Researcher: Which surface of the target does the binder cover?

Modeller: A patch made mostly of loops on an NlpC/P60 domain-containing protein from Pseudomonadota, with exposed backbone among hydrophobic and charged side chains. The binder, a 74-residue minibinder, meets it with its third and fourth helices and the loop between them. Nothing here has been made or measured, so structures and outcomes alike are computed.

Researcher: The target sequence is: MDQRAAVVLEALSFEGTAYHHMGRLKIKRGADGAVLDRGGVDCAQLPFLVYYNAGLIPFIPLEYYPEEWFVHRSEERFLATIEAYAHQVEEPKPGDLAIWKFGRCFSHSAIVIDPAWPAIIHSVRSAGCVLRDSGLGGHHADKPRRFYSLW

The starting binder is: LRILDELRERFRAMNPEIFRLFLEFKARAERKGRISEKDFAEFMNASQRYANENDLVGFDFELFDQIERAVRRQ

Modelled complex:
Amino acid sequence: MDQRAAVVLEALSFEGTAYHHMGRLKIKRGADGAVLDRGGVDCAQLPFLVYYNAGLIPFIPLEYYPEEWFVHRSEERFLATIEAYAHQVEEPKPGDLAIWKFGRCFSHSAIVIDPAWPAIIHSVRSAGCVLRDSGLGGHHADKPRRFYSLW
Amino acid sequence: LRILDELRERFRAMNPEIFRLFLEFKARAERKGRISEKDFAEFMNASQRYANENDLVGFDFELFDQIERAVRRQ
């Protein structure tokens, strides 16, 4: 299976996972599709877990951060971690990472899915879960944005 | 530190390995006289990693949220 396709499939398998600050726990379903455990993942941790599960990056231990970290902190810790494993691209493909500056630092992320940008999947506090969305809609439209690729 | 005593049996009920990780975390907090952010993050990391790798059902984030609130009040 193509690595981009594997990443997109892994990302889509998180759909419905609950939002939780510092969460890295994927939704668990039974054989009939029933939710056994909703898990928990936040907008920053989702891509790290997806890429780890797809075998593309090592397990990256998280450091403590408060829920409002991007409101008060300008330090680009999230961006620095991403740049250790990926490089910036101008035109994303499925499997690539989109990130936004929400507040004082780059602090929100999504994985680009099929068919192409702006189709994304991300974890959103206001929605309470991981969902498919548009990267150009709503509050994303006005925020600085970058794309990164492991490839 | 009192919150860790209060949560002990809740973590024990969750899973034996999560409970082992909790006890290591609790011991560190007791030696230091406080709950460090680093130790808490390590406990969360290890617990969630274990839960993912072993398909644990019943992982209770509320217990960790109570610890985090104690960390923030310190």
């Amino acid at each position: 299976m193509d690595q981009r396709a594997a990443v997109v499939l892994e990302a889509l398998s998180f759909e419905g996972t609950a939002y939780h600050h510092m969460g890295r726990l994927k939704i668990k379903r039974g054989a009939d599709g029933a939710v056994l455990d909703r898990g928990g993942v936040d907008c920053a941790q989702l891509p790290f877990l997806v890429y780890y599960n797809a075998g593309l990056i090592p397990f990256i231990p998280l450091e403590y951060y408060p829920e409002e970290w991007f409101v008060h902190r300008s330090e680009e810790r999230f961006l620095a971690t991403i740049e250790a494993y990926a490089h910036q691209v101008e035109e994303p493909k499925p499997g690539d990472l989109a990130i936004w500056k929400f507040g004082r630092c780059f602090s929100h992320s999504a994985i680009v899915i099929d068919p192409a940008w702006p189709a994304i999947i991300h974890s959103v506090r206001s929605a309470g879960c991981v969902l498919r969305d548009s990267g150009l809609g709503g509050h994303h439209a006005d925020k600085p944005r970058r794309f990164y690729s492991l490839w | 530190l009192r919150i860790l005593d209060e949560l002990r049996e809740r973590f024990r009920a969750m899973n034996p390995e999560i409970f082992r990780l909790f006890l290591e975390f609790k011991a560190r907090a007791e030696r230091k006289g406080r709950i460090s952010e680093k130790d808490f993050a390590e406990f969360m990391n290890a617990s969630q990693r274990y839960a993912n790798e072993n398909d644990l059902v019943g992982f209770d984030f509320e217990l960790f949220d109570q610890i985090e609130r104690a960390v923030r009040r310190q």

Each mutant builds on the current lead, the best design so far, and is compared with it. What does the binder edit pair Q48→S/F61→V do to target engagement?

Modeller: Engagement is predicted to be much weaker. Binder Q48 hydrogen-bonds to the backbone of target M22 and R24, while binder F61 lies against target H20, G23, L25, G39 and G40. The mutant has no reliable pose, so its contacts are unknown. Shortening both side chains may loosen the hold on these loops, but neither edit can be blamed alone.

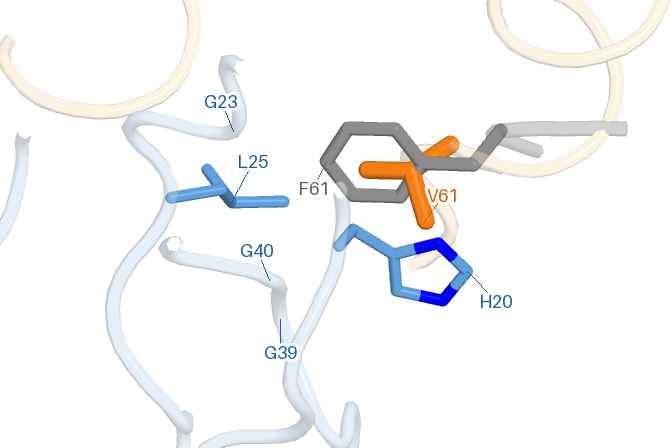
The F61→V edit near target H20, G23, L25, G39 and G40, with the old side chain gray, the new one orange and target residues blue. Here and below, any dashes link polar atoms that lie close in one sampled model; the description keeps to bonds found in a majority of the models.

Researcher: Does N52→V, in the third helix, improve binding?

Modeller: No, predicted binding is neither better nor worse. Binder N52 hydrogen-bonds to the backbone of target R24 and K26 and touches L25. Valine cannot make those bonds and only grazes R24 and L25. New contacts from binder A51 to target L25 and binder D55 to target K28 may compensate.

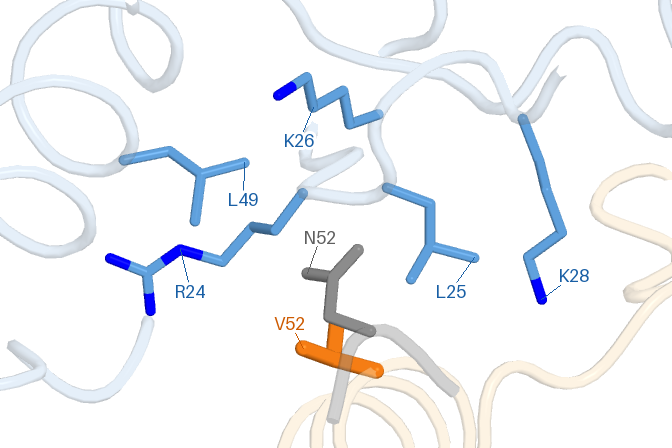
The N52→V edit with target R24, L25, K26 and K28.

Researcher: Is binding preserved with V57→R, in the connecting loop?

Modeller: Yes, essentially preserved in the prediction. Valine skims target K28, L36 and D37, whereas arginine rests on L36 without forming a salt bridge to D37. Binder A51 gains contact with target L25, but binder N45 and N52 each lose a hydrogen bond to target backbone. The starting design remains the current lead.

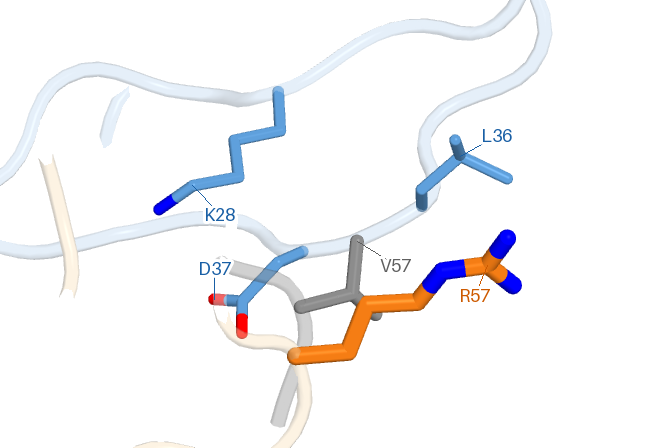
The V57→R edit with target K28, L36 and D37.

Researcher: Is binding lower or higher after E37→R?

Modeller: Neither; it is computed to be essentially the same. Both side chains lie against target Y64 from the third helix, which suggests that their carbon stems matter more than their charge. The arginine also comes near the like charge of target R73, with no evident net cost.

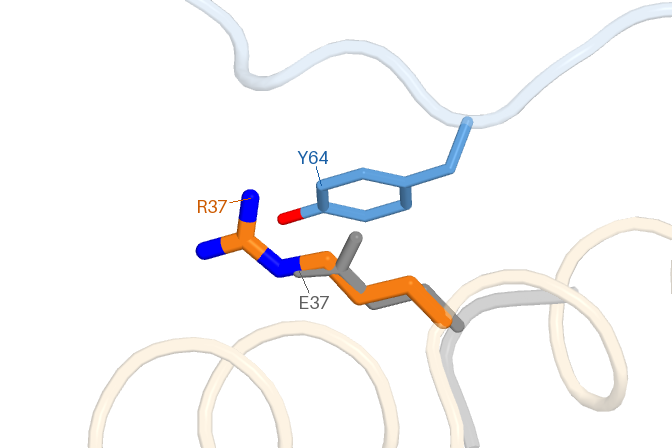
The E37→R edit beside target Y64.

Researcher: What is the consequence of N52→D/F61→T?

Modeller: Weaker engagement is expected, and no pose can be trusted. Aspartate lacks the amide hydrogens that asparagine can donate to backbone carbonyls, and threonine offers much less surface to the target loops than phenylalanine. Either change, or the combination, could be responsible.

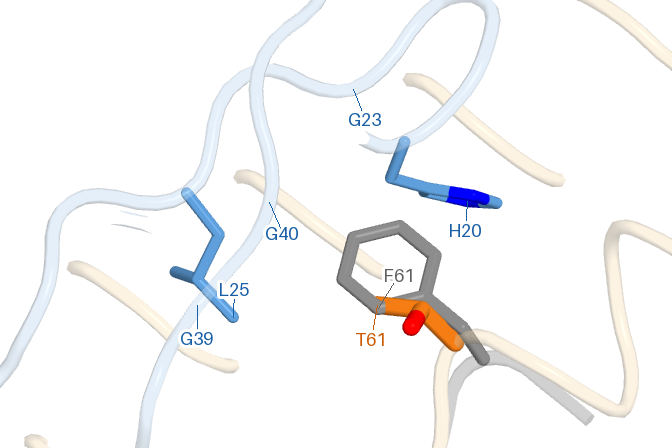
The F61→T edit with target H20, G23, L25, G39 and G40.

Researcher: Is A51→N/F61→G an improvement?

Modeller: No, though no regression is predicted either. The ring's contacts vanish, but binder G61 makes a backbone-to-backbone hydrogen bond with target G39. Binder A51 only brushes target L25 and K28, whereas N51 sits against L25 and hydrogen-bonds to K28. Binder F64 also reaches L25 as N52 lets go of it. These contacts may offset the loss, so a ring at 61 is not indispensable in every setting.

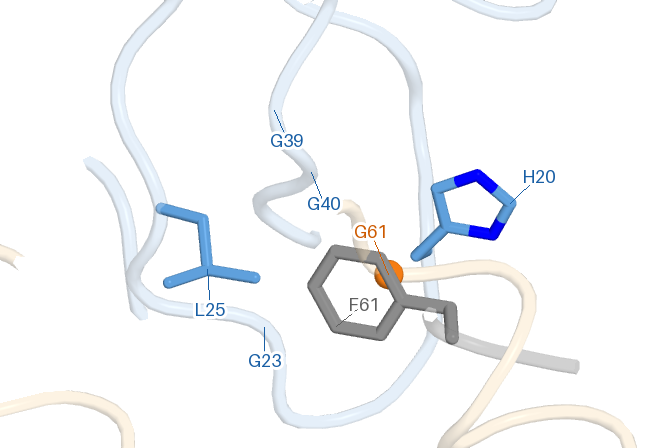
The F61→G edit with target H20, G23, L25, G39 and G40.

Researcher: Does binding survive N52→Q?

Modeller: It is predicted to be preserved and improved, so this mutant becomes the current lead. Glutamine keeps the contact with target L25 and the bond to the K26 backbone, but drops the bond to R24. Binder A51 now meets target L25 and binder V71 meets target Y64, while binder N45 loses its P61 contact and its bond to the L62 backbone. The longer amide may let the helix settle differently, though the contacts don't clearly explain the gain.

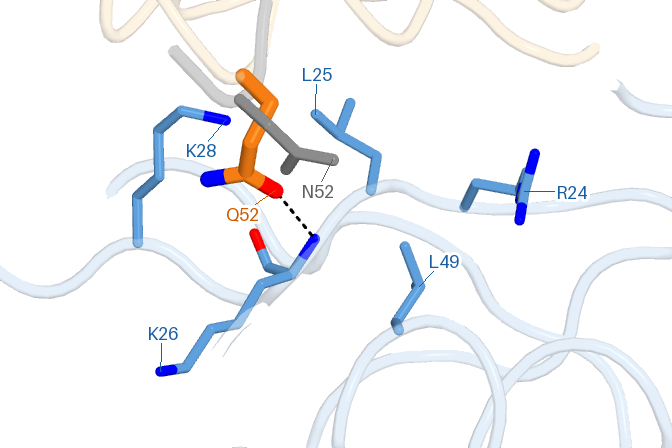
The N52→Q edit with target R24, L25, K26 and K28.

Researcher: Does F61→Y lower or raise binding?

Modeller: Neither, according to the prediction. Tyrosine keeps the contacts with target H20, G23, L25 and G40, loses G39, and adds a hydrogen bond to the G40 backbone. A new hydrogen bond often has to pay for displacing water, which may be why this one brings no clear benefit.

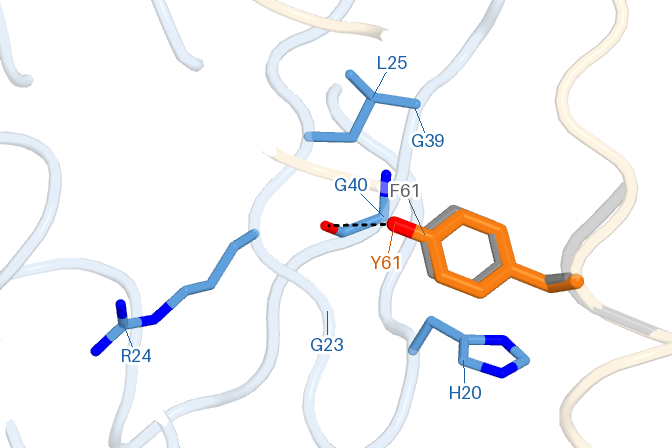
The F61→Y edit with target H20, G23, L25, G39 and G40.

Researcher: How does V57→I affect engagement?

Modeller: Probably no change in predicted engagement. Valine touches target L36 in the current lead, and the larger isoleucine reaches K28 too. Binder D55 also gains contact with K28, but the backbone of binder L56 loses its hydrogen bond to it. Together with the arginine result, this suggests a tolerant position.

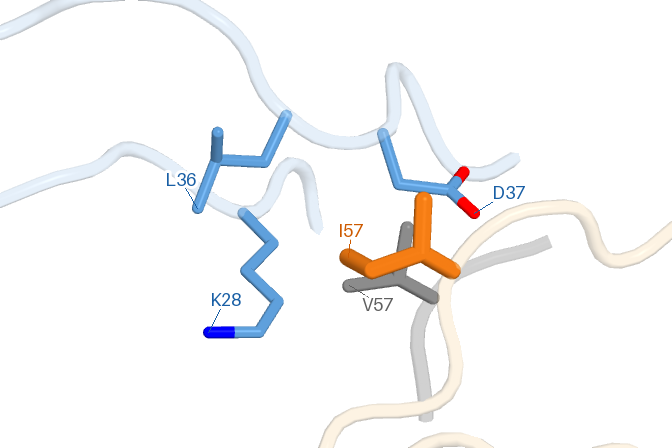
The V57→I edit with target K28, L36 and D37.

Researcher: Does N45→Y, in the third helix, represent an improvement?

Modeller: Yes, a predicted improvement, and it is carried forward. In the current lead, binder N45 hydrogen-bonds to target R24 and touches target F59 and L62. Tyrosine gives up that bond but nestles among target M22, R24, Q45, F59, P61 and L62, and hydrogen-bonds to Q45 and the L62 backbone. The ring likely fills a largely hydrophobic recess that asparagine leaves partly empty, while its hydroxyl finds a polar partner. New hydrogen bonds also link binder R49 to target Y52 and binder E68 to target H21.

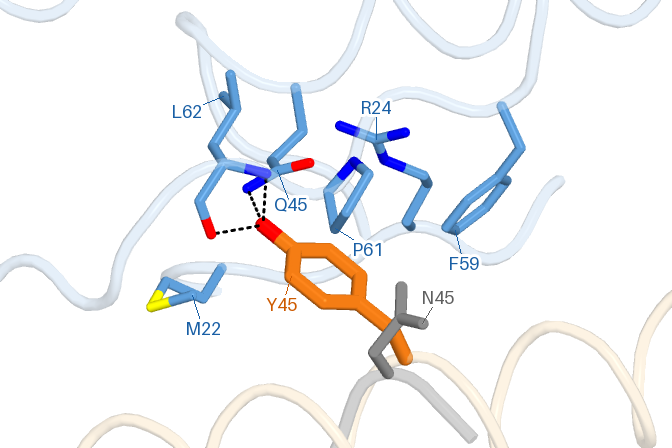
The N45→Y edit among target M22, R24, Q45, F59, P61 and L62.

Researcher: Is binding preserved with M44→T/E53→Q?

Modeller: No, predicted binding is greatly reduced. Binder M44 lies against target M22, which the shorter threonine hardly reaches. Binder E53 grazes target Y52, whereas glutamine has no lasting contact, and binder R49 loses its bond to Y52. Lost hydrophobic contact is a plausible cause, especially as threonine also suits helices poorly, but the two edits are not separated.

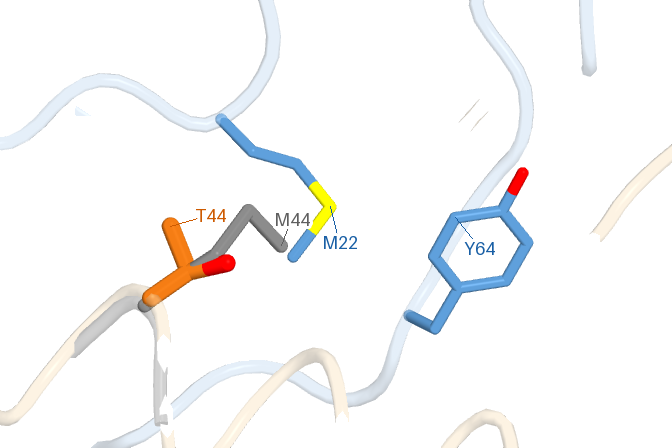
The M44→T edit with target M22 and Y64.

Researcher: Is binding lower or higher after F59→Y, in the binder's loop?

Modeller: It is modelled as essentially the same. Either ring rests against target L25, and the backbone hydrogen bond to target D37 stays. The hydroxyl finds no target partner. Binder Q48 loses its bond to the M22 backbone without an apparent penalty.

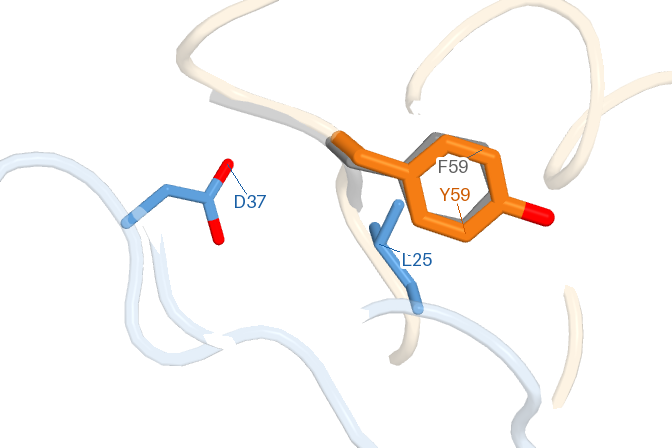
The F59→Y edit with target L25 and D37.

Researcher: What follows for engagement from D55→G/D65→Q?

Modeller: Stronger engagement is predicted, and both edits join the current lead. The backbone of binder D55, in the loop, hydrogen-bonds to target K28, which glycine scarcely touches. Binder D65, in the fourth helix, bonds to target H20, while glutamine has no steady partner. These lost contacts don't explain the gain. Glycine might ease the turn, or shedding negative charge might help, but neither edit can be credited alone.

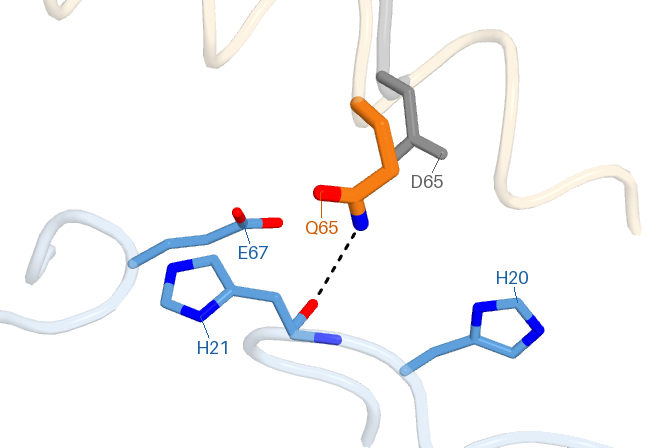
The D65→Q edit with target H20, H21 and E67.

Researcher: Does R49→Q/E68→L improve binding?

Modeller: No, the prediction is about level. Binder R49 touches target F59, while glutamine only brushes Y52. Leucine at 68 keeps glutamate's contacts with target H21 and Y64, with a hydrogen bond to Y64 through its own backbone. Binder R69 gains a salt bridge to target E67. Position 68 seems not to need a charge, at least in this pairing.

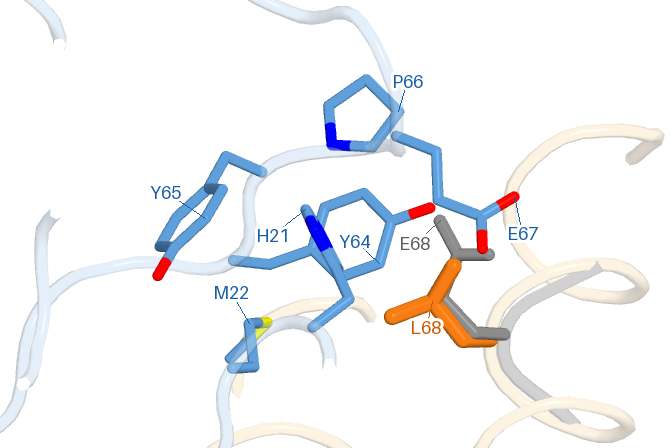
The E68→L edit with target H21, Y64 and E67.

Researcher: Is binding preserved with F61→W?

Modeller: Yes, it is expected to be essentially preserved. Tryptophan covers the same target residues, H20, G23, L25, G39 and G40, and adds a hydrogen bond to the G39 backbone. Glycines leave backbone exposed for a flat ring to lie on, and as with tyrosine, the extra bond makes no clear difference.

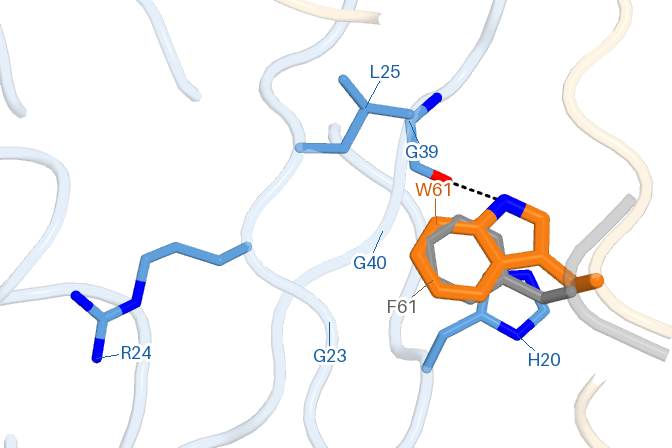
The F61→W edit with target H20, G23, L25, G39 and G40.

Researcher: Is binding lower or higher after F61→W/R72→E?

Modeller: Neither; predicted binding stays about the same. Tryptophan makes the same contacts as before. Binder R72 touches target P66 and forms a salt bridge with E67, whereas glutamate keeps P66 and hydrogen-bonds to Y64 instead. Binder M44 gains contact with Y64, while binder Q48 and E68 lose bonds to target M22 and Y64 respectively. Since tryptophan alone is neutral, the salt bridge appears replaceable.

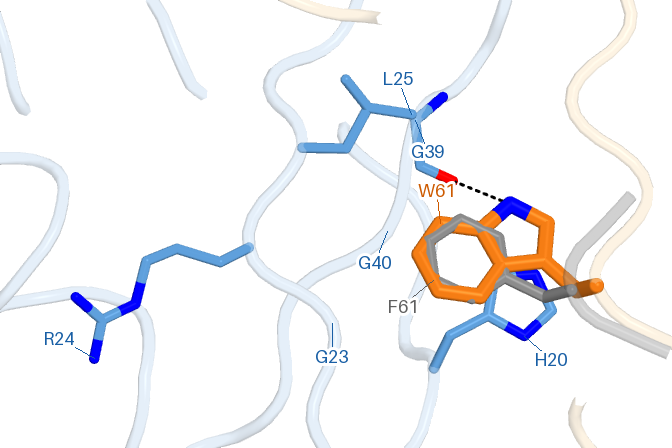
The F61→W edit of this pair, with target H20, G23, L25, G39 and G40.

Researcher: Which design is best overall?

Modeller: The one carrying N45→Y/N52→Q/D55→G/D65→Q. It is predicted to bind far better than the start, with a confidently modelled interface.

Its sequence is: LRILDELRERFRAMNPEIFRLFLEFKARAERKGRISEKDFAEFMYASQRYAQENGLVGFDFELFQQIERAVRRQ

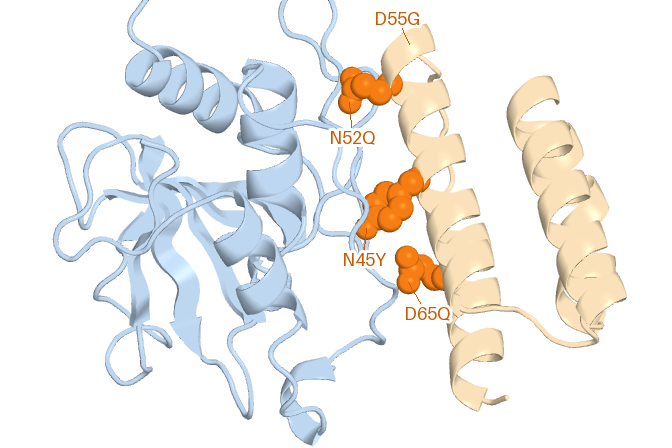
The final complex, with the target pale blue, the binder pale orange and side chains that differ from the start shown as orange spheres.

Researcher: What does this target want from a binder?

Modeller: The predictions favor tyrosine at binder position 45, filling the recess by target M22, F59 and L62, and glutamine at 52, reaching the K26 backbone. They favor G55 and Q65 as a pair. Around these, the best design keeps hydrophobic M44 against target M22, the Q48 amide on the target backbone, and aromatic rings at 59 and 61 against target L25. Phenylalanine, tyrosine and tryptophan serve about equally at 61. The binder's loop bonds to target D37 through its backbone, and positions 37, 40, 41, 68 and 71 surround target Y64. Positions 37, 57 and 72 tolerate changes of charge.

The predictions argue against shortening 48 and 61 together, pairing aspartate at 52 with threonine at 61, or combining threonine at 44 with glutamine at 53. They also give little reason to add a hydrogen bond for its own sake where a ring already covers the surface.